# Substitutions in a nanobody designed against archaeal ribosomal protein eS17

The target is the small ribosomal subunit protein eS17 from Archaea.

Target sequence: MGTVRERAIKRVAYKLVKQYPDLWTEDFEHNKMILSQIAEIKSKVYRNRIAGYITRLKVRERQGTLV

Starting nanobody (VHH), numbered sequentially along the chain: QVQLVESGGGLVQAGDSLRLSCAASGRTSGILNLGWFRQALGKEREFVAVIDLVKRKTYYTDSVKGRFTISRDNAKNTVYLQMNSLKPEDTAVYYCARSLKLIKSLRGLDGVMDYWGQGTQVTVSS

Structure prediction before any mutation:
């Protein structure tokens, strides 16, 4: 079980990957740049954690563990 | 890493319709915009239609608005240009292109593109 903030980060990341299925890559810096263009997140720490989770989702997608 | 191949060009008469296709192979993720450009003999290449995938907006050059429609299939490997009510002035080599860069301006849009197809000729006779 994750913390409340961890669950929120995962929920936002899942939503963004589904909403914009083509934009994300396995490159954290790319995903961070894209996230800053489509979402207004004031906390850099929070934004970076969302981008990090999006990156992990894309890696897992290539490995066949997530659709 | 990305190869783009256009098809569907040809010789048609004014008023006809034509549908161009652009098949992509290789990397299909991380593309931020895609579109069609054209170059008439002796002229500079100009943008025709572009999809900004980040902003979810589509842009057309003024001379084709209402006549041309850019689209892509659900597989996202193919981009189309539906060209209706064709005019002799539409005669050109048509290129598809894709970019890993954000669109900041419609000026110099061809300079933003990272990958280009070989082009397909469209000739519209009167």
């Amino acid at each position: 079980m994750g913390t409340v903030r961890e669950r929120a980060i995962k929920r936002v990341a899942y939503k963004l990957v589904k909403q914009y299925p083509d934009l994300w890559t396995e490159d954290f810096e790319h995903n961070k740049m894209i996230l800053s263009q489509i979402a207004e997140i004031k906390s850099k720490v929070y934004r970076n954690r969302i981008a990090g989770y999006i990156t992990r989702l894309k890696v897992r997608e290539r490995q066949g563990t997530l659709v | 890493q990305v190869q783009l191949v256009e098809s569907g060009g040809g010789l048609v008469q004014a008023g006809d319709s034509l549908r161009l296709s652009c098949a992509a192979s290789g990397r299909t993720s991380g593309i931020l915009n895609l579109g069609w450009f054209r170059q008439a003999l002796g002229k500079e290449r100009e943008f025709v239609a572009v999809i900004d995938l980040v902003k979810r907006k589509t842009y057309y050059t003024d001379s084709v608005k209402g006549r041309f429609t850019i689209s892509r299939d659900n597989a996202k490997n193919t981009v189309y240009l539906q060209m209706n009510s064709l005019k002799p002035e539409d005669t050109a080599v048509y290129y598809c292109a894709r970019s890993l860069k954000l669109i900041k301006s419609l000026r110099g849009l061809d300079g933003v593109m990272d990958y280009w197809g070989q082009g397909t000729q469209v000739t519209v006779s009167s």

Every structure described here, and every gain, loss or lack of change, is a computational estimate rather than a measurement.

1. The first round makes G30E and L32Y in the binder's CDR1 loop, and predicted affinity is lower. A flexible glycine gives way to an acidic side chain, and a leucine to a larger aromatic one. Neither the starting design nor the variant can be placed reliably on the target, so contacts cannot explain the decline. The starting design remains the baseline, the design on which each new round is built.

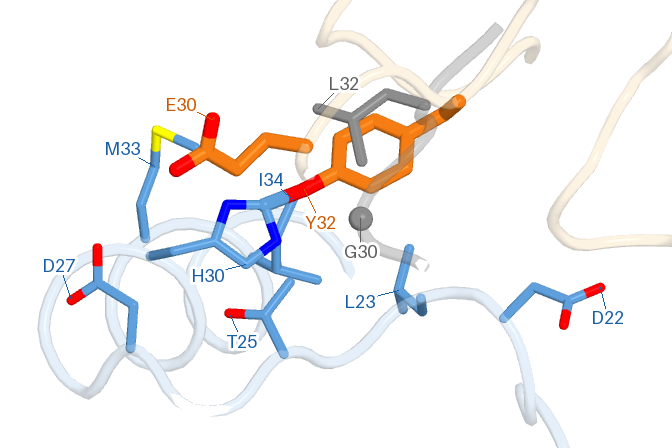
Binder substitutions G30E and L32Y are shown with target D22, L23, H30 and I34, with old side chains in gray, new ones in orange and target residues in blue. Each close-up shows one of several predicted models, with close polar atoms joined by dashes; the text follows the consensus of the predictions, so the two can differ.

2. Pairing G30H in CDR1 with R56T in CDR2 is expected to hurt. The binder gains a ring where it had no side chain and loses a long, positively charged arginine. With no dependable model of the complex, the two effects cannot be separated, and both substitutions are dropped.

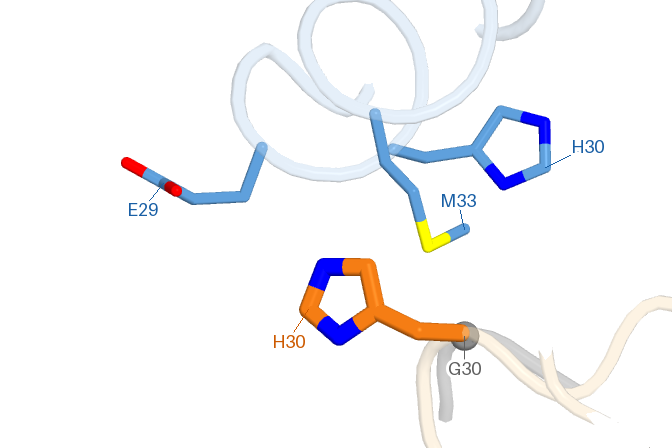
G30H is shown near target E29, H30 and M33, with the old binder laid onto the new pose.

3. S29N, alone in CDR1, leaves predicted affinity about the same. Serine and asparagine are both small, polar and uncharged, which may be why the exchange matters little. The binder's placement is still uncertain, and the baseline keeps its serine.

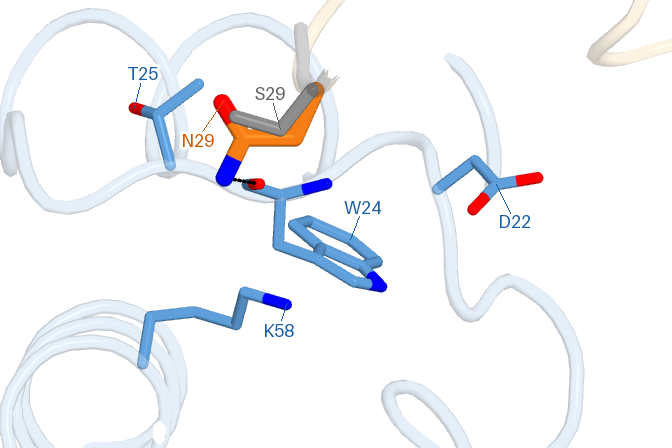
S29N is shown with target D22, W24, T25 and K58.

4. A variant with L32P in CDR1 and L53N in CDR2 underperforms in silico and is set aside. Two hydrophobic leucines are lost, and proline also restricts the loop backbone. Either change could be costly, but there is no trustworthy pose in which to check.

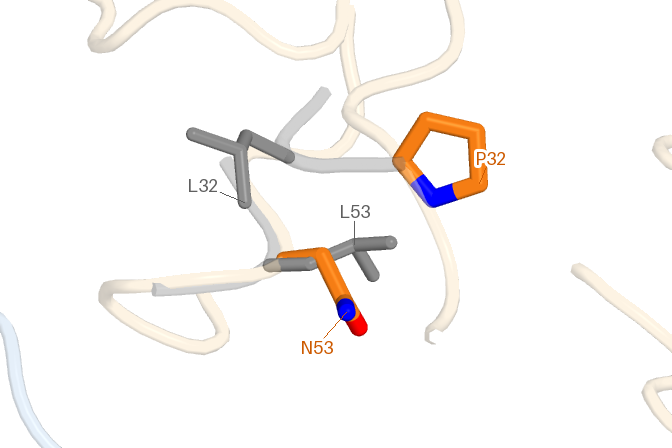
L32P and L53N are shown with the old binder laid onto the new pose and no target residue close enough to draw.

5. With V54M in CDR2, the nanobody is expected to be a weaker binder. Because the substitution comes alone, the short, branched valine appears preferable to a long, flexible methionine in this background. The complex remains too uncertain to show why, and V54 stays.

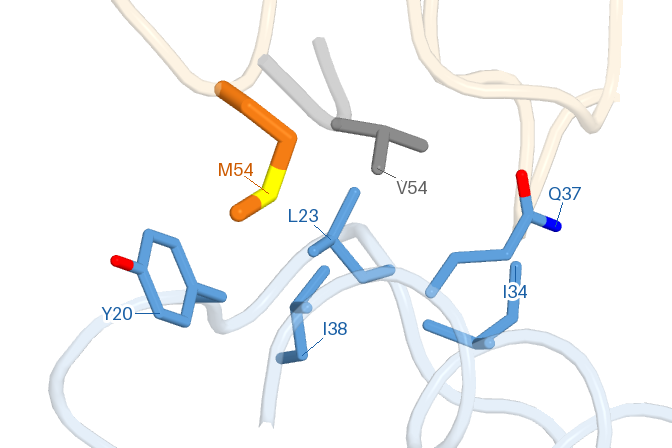
V54M is shown with target Y20, L23, I34, Q37 and I38.

6. Combining S29R in CDR1 with V54L in CDR2 lowers predicted affinity. The first adds a positive charge and the second lengthens a hydrophobic side chain. The result resembles that of V54M, although the arginine could equally be responsible. No reliable pose emerges, and the baseline is unchanged.

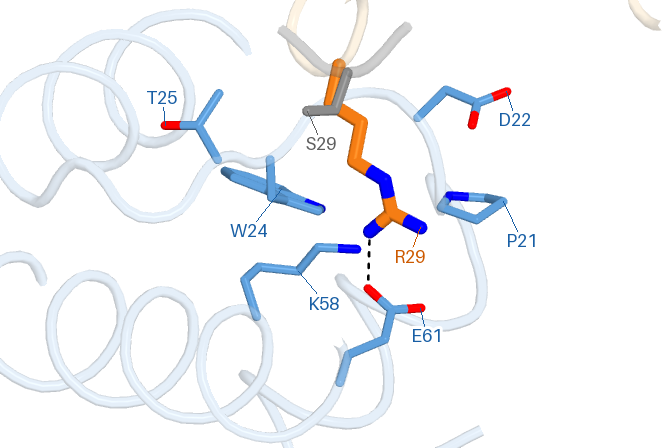
S29R is shown with target D22, W24, T25, K58 and E61.

7. S29E and I31Y, both in CDR1, are expected to help greatly. The binder now takes a well-defined position, in which its E29 forms a salt bridge with target K58 and its Y31 only grazes target D22 and L23. Pairing a carboxylate with a lysine plausibly helps to locate the loop, while the tyrosine might influence the loop's shape. Neither can be credited alone, and both enter the new baseline.

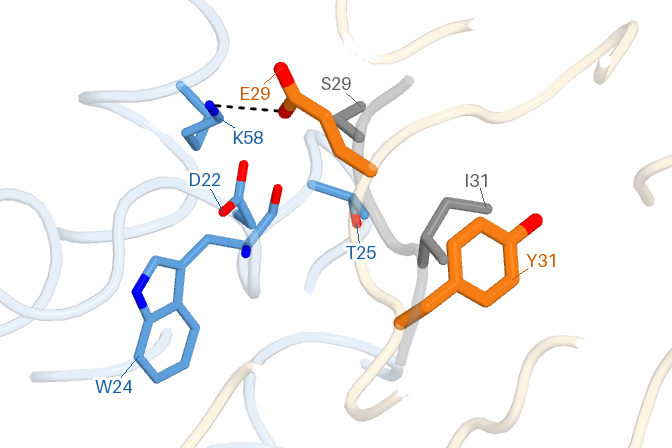
S29E and I31Y are shown with target D22, W24, T25 and K58.

8. When Y31T in CDR1 accompanies K101R in CDR3, predicted affinity falls. The threonine brushes target D22 and L23 much as the tyrosine does, and the arginine gives up the lysine's marginal contact with target Q37. Elsewhere, binder G30 loses its backbone hydrogen bond to target H30, and binder L32 and V54 come away from target L23 and I38, respectively. New packing of binder R56 on target Y20 apparently does not make up for this loosening. Neither substitution is kept.

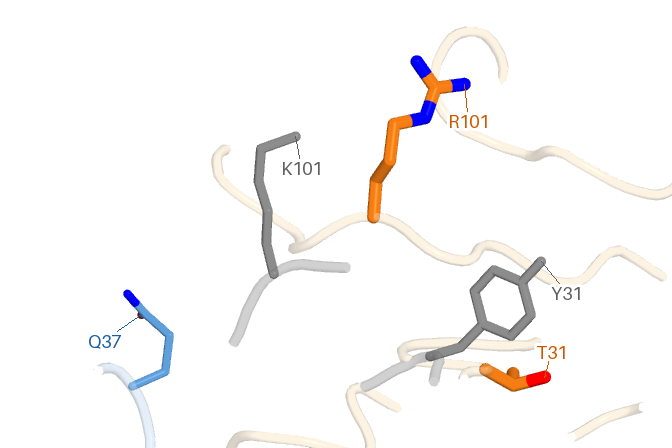
Y31T and K101R are shown with target Q37.

9. The CDR3 pair L100F and L102I underperforms the baseline in silico. Binder F100 keeps the leucine's packing on target M33 and its backbone hydrogen bond to target Q37, and also reaches target H30. At binder position 102, packing against target Q37 gives way to a backbone hydrogen bond, while binder V54 loses touch with target L23. The altered shapes may fit the target helix less well, but the contacts give no clear cause. Both leucines stay.

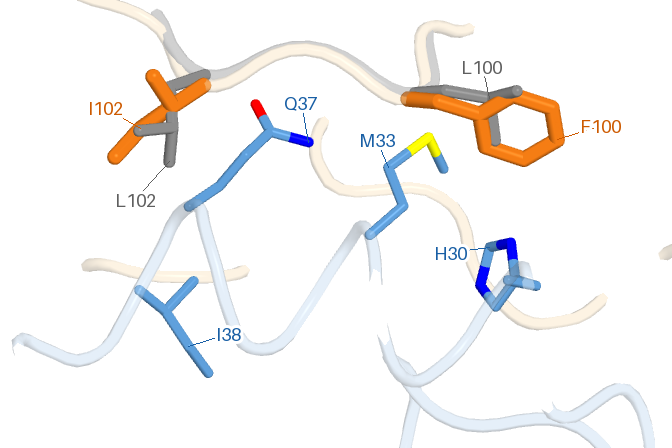
L100F and L102I are shown with target H30, M33, Q37 and I38.

10. R27Q in CDR1 gives what is expected to be a stronger binder. The arginine rests against target T25, whereas the glutamine only skims it, and binder V54 loses its packing on target L23. These contacts do not explain the gain. One possibility is that shedding a positive charge suits a target rich in lysine and arginine. Q27 joins the baseline.

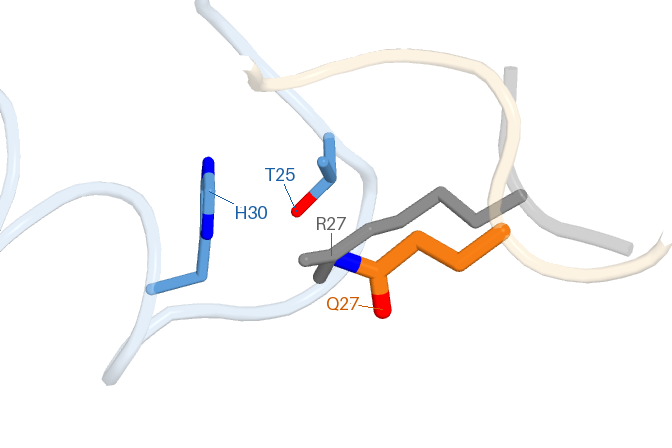
R27Q is shown with target T25 and H30.

11. With R56S in CDR2 and V112N in CDR3, predicted affinity is higher. Binder R56 donates a hydrogen bond to the backbone of target Q19, but the serine makes no lasting contact, nor does either residue at binder position 112. Again the contacts leave the gain unexplained. Removal of another positive charge may contribute, though an indirect effect of N112 is also possible. Both substitutions are carried forward.

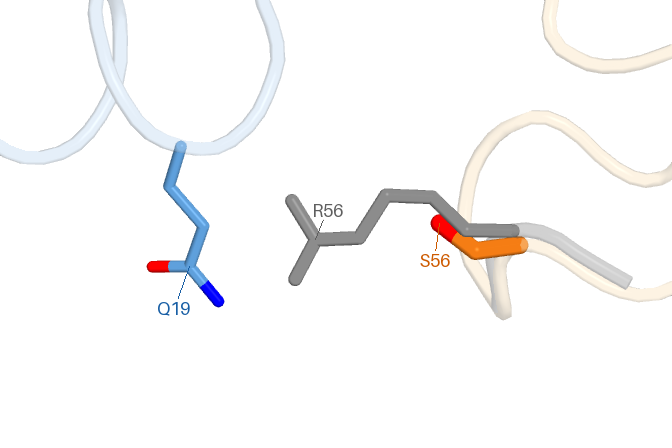
R56S is shown with target Q19.

12. L32G in CDR1 together with V54I in CDR2 is expected to hurt severely. In the baseline, binder L32 lies against target L23 and I34, and binder V54 against target I38, covering a hydrophobic patch. The variant has no reliable pose at all. Removing the leucine side chain probably leaves a gap over this patch, and the larger isoleucine may add crowding. The baseline stands.

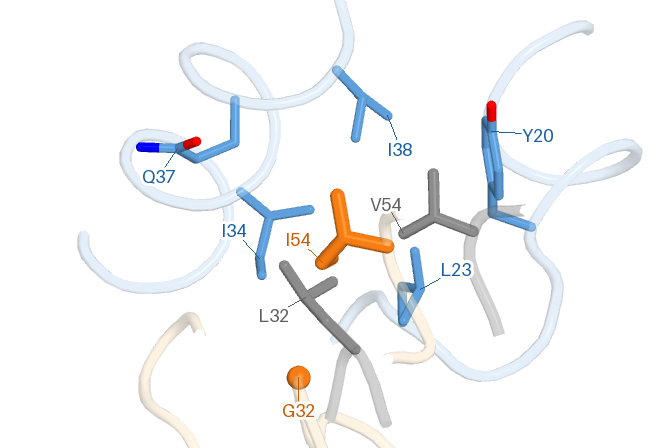
L32G and V54I are shown with target Y20, L23, I34, Q37 and I38.

13. The CDR1 substitution E29Y performs about as well as the baseline in silico. The salt bridge to target K58 disappears, as does the packing that binder Q27 makes on target T25 in the current baseline. In exchange, the tyrosine lies against target W24 and T25 and hydrogen bonds to target E26. The two sets of contacts seem to balance, suggesting that the salt bridge is replaceable. E29 is retained.

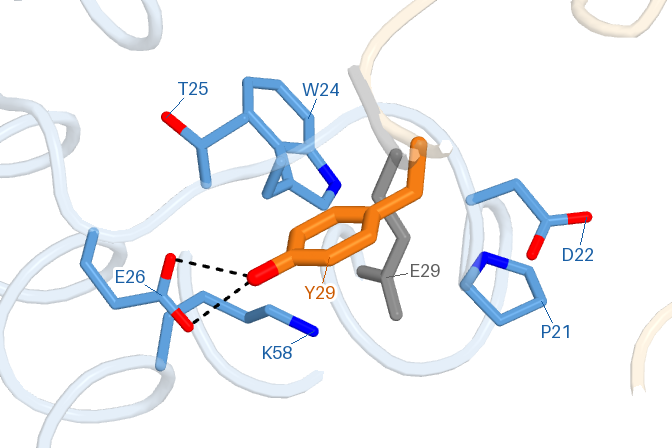
E29Y is shown with target W24, T25, E26 and K58.

14. Making L100I and K101S in CDR3 has essentially no effect on predicted affinity. Isoleucine preserves both the packing on target M33 and the backbone hydrogen bond to target Q37, and serine, like lysine, scarcely reaches that glutamine. The unchanged contacts probably account for the neutral result, and the pair is not adopted.

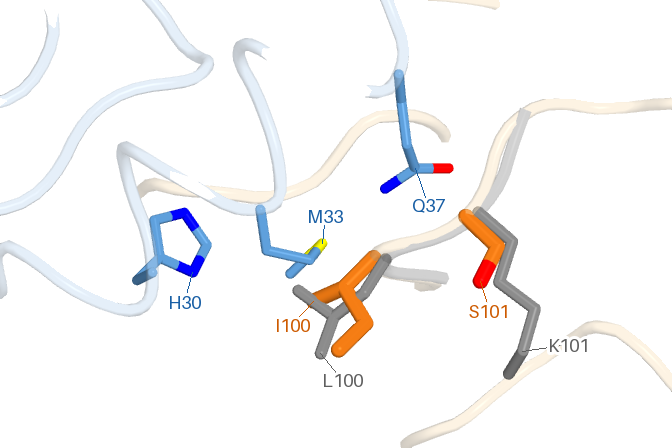
L100I and K101S are shown with target H30, M33 and Q37.

15. A design carrying E29G and G30A in CDR1 is expected to be a much weaker binder. In the baseline, the backbone of binder G30 hydrogen bonds to target H30 and to the backbone of target D22, an approach that may leave no room for a methyl group. In the variant the pose shifts: binder A30 sits against target H30, M33 and I34, and binder G29 bonds through its backbone to target H30, with the salt bridge gone. Binder V54 moves from target I38 to Y20, while binder Q27 and L32 lose their packing on target T25 and L23. New hydrogen bonds from binder S56 and R72 to target D22 seem not to compensate, and the variant is discarded.

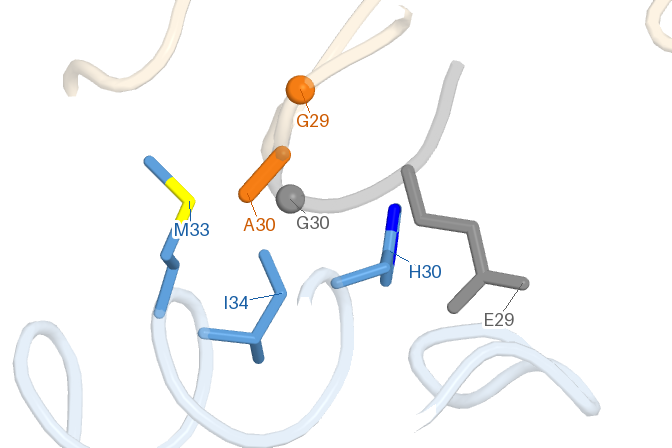
E29G and G30A are shown near target H30, M33 and I34, with the old binder laid onto the new pose.

16. G30L in CDR1 and L100A in CDR3 give a far lower predicted affinity. The binder can no longer be placed with confidence. Leucine may block the close backbone approach to target D22 and H30, and alanine is probably too short to replace the packing on target M33. Their shares in the loss are unknown, and neither is kept.

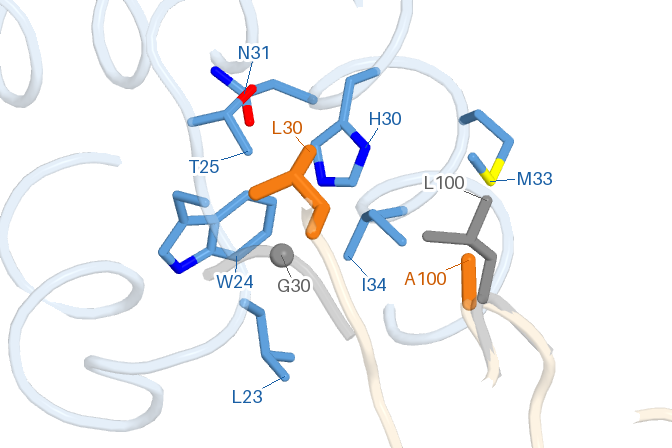
G30L and L100A are shown near target L23, H30, M33 and I34, with the variant laid onto the earlier design's pose.

The best design overall is the baseline from round 11, carrying R27Q, S29E, I31Y, R56S and V112N. Its interface is modelled with confidence, and its predicted affinity is far higher than that of the starting nanobody.

Final sequence: QVQLVESGGGLVQAGDSLRLSCAASGQTEGYLNLGWFRQALGKEREFVAVIDLVKSKTYYTDSVKGRFTISRDNAKNTVYLQMNSLKPEDTAVYYCARSLKLIKSLRGLDGNMDYWGQGTQVTVSS

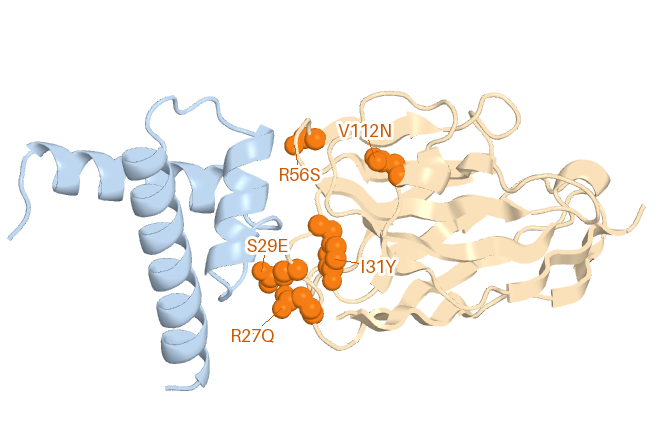
The final complex is shown with the target in pale blue, the binder in pale orange and the side chains that differ from the start as orange spheres.

Against this target, the predictions favor aliphatic side chains over the hydrophobic surface formed by loop residue L23 and helical residues M33, I34 and I38. Binder L32, V54 and L100 supply these, and isoleucine appears acceptable at position 100. Polar contacts surround them. The backbones of binder L100 and L102 bond to target Q37, against which L102 also packs. Target D22 meets binder L53, forms a salt bridge with binder framework residue R72 and, like target H30, bonds to the backbone of binder G30.

At binder position 29, the predictions favor a side chain that engages the target, either glutamate reaching K58 or tyrosine lying on W24 and T25. They prefer glutamine to arginine at binder position 27. Binder Y31, S56 and N112 belong to favorable pairs but make little direct contact, so their individual worth is uncertain.

The predictions argue against adding a side chain at binder G30, replacing L32 or enlarging V54. Every variant that does so underperforms in silico, although only V54M is tested alone. The favored binder keeps its CDR1 backbone close to the target and its hydrophobic side chains matched in size to the patch they cover.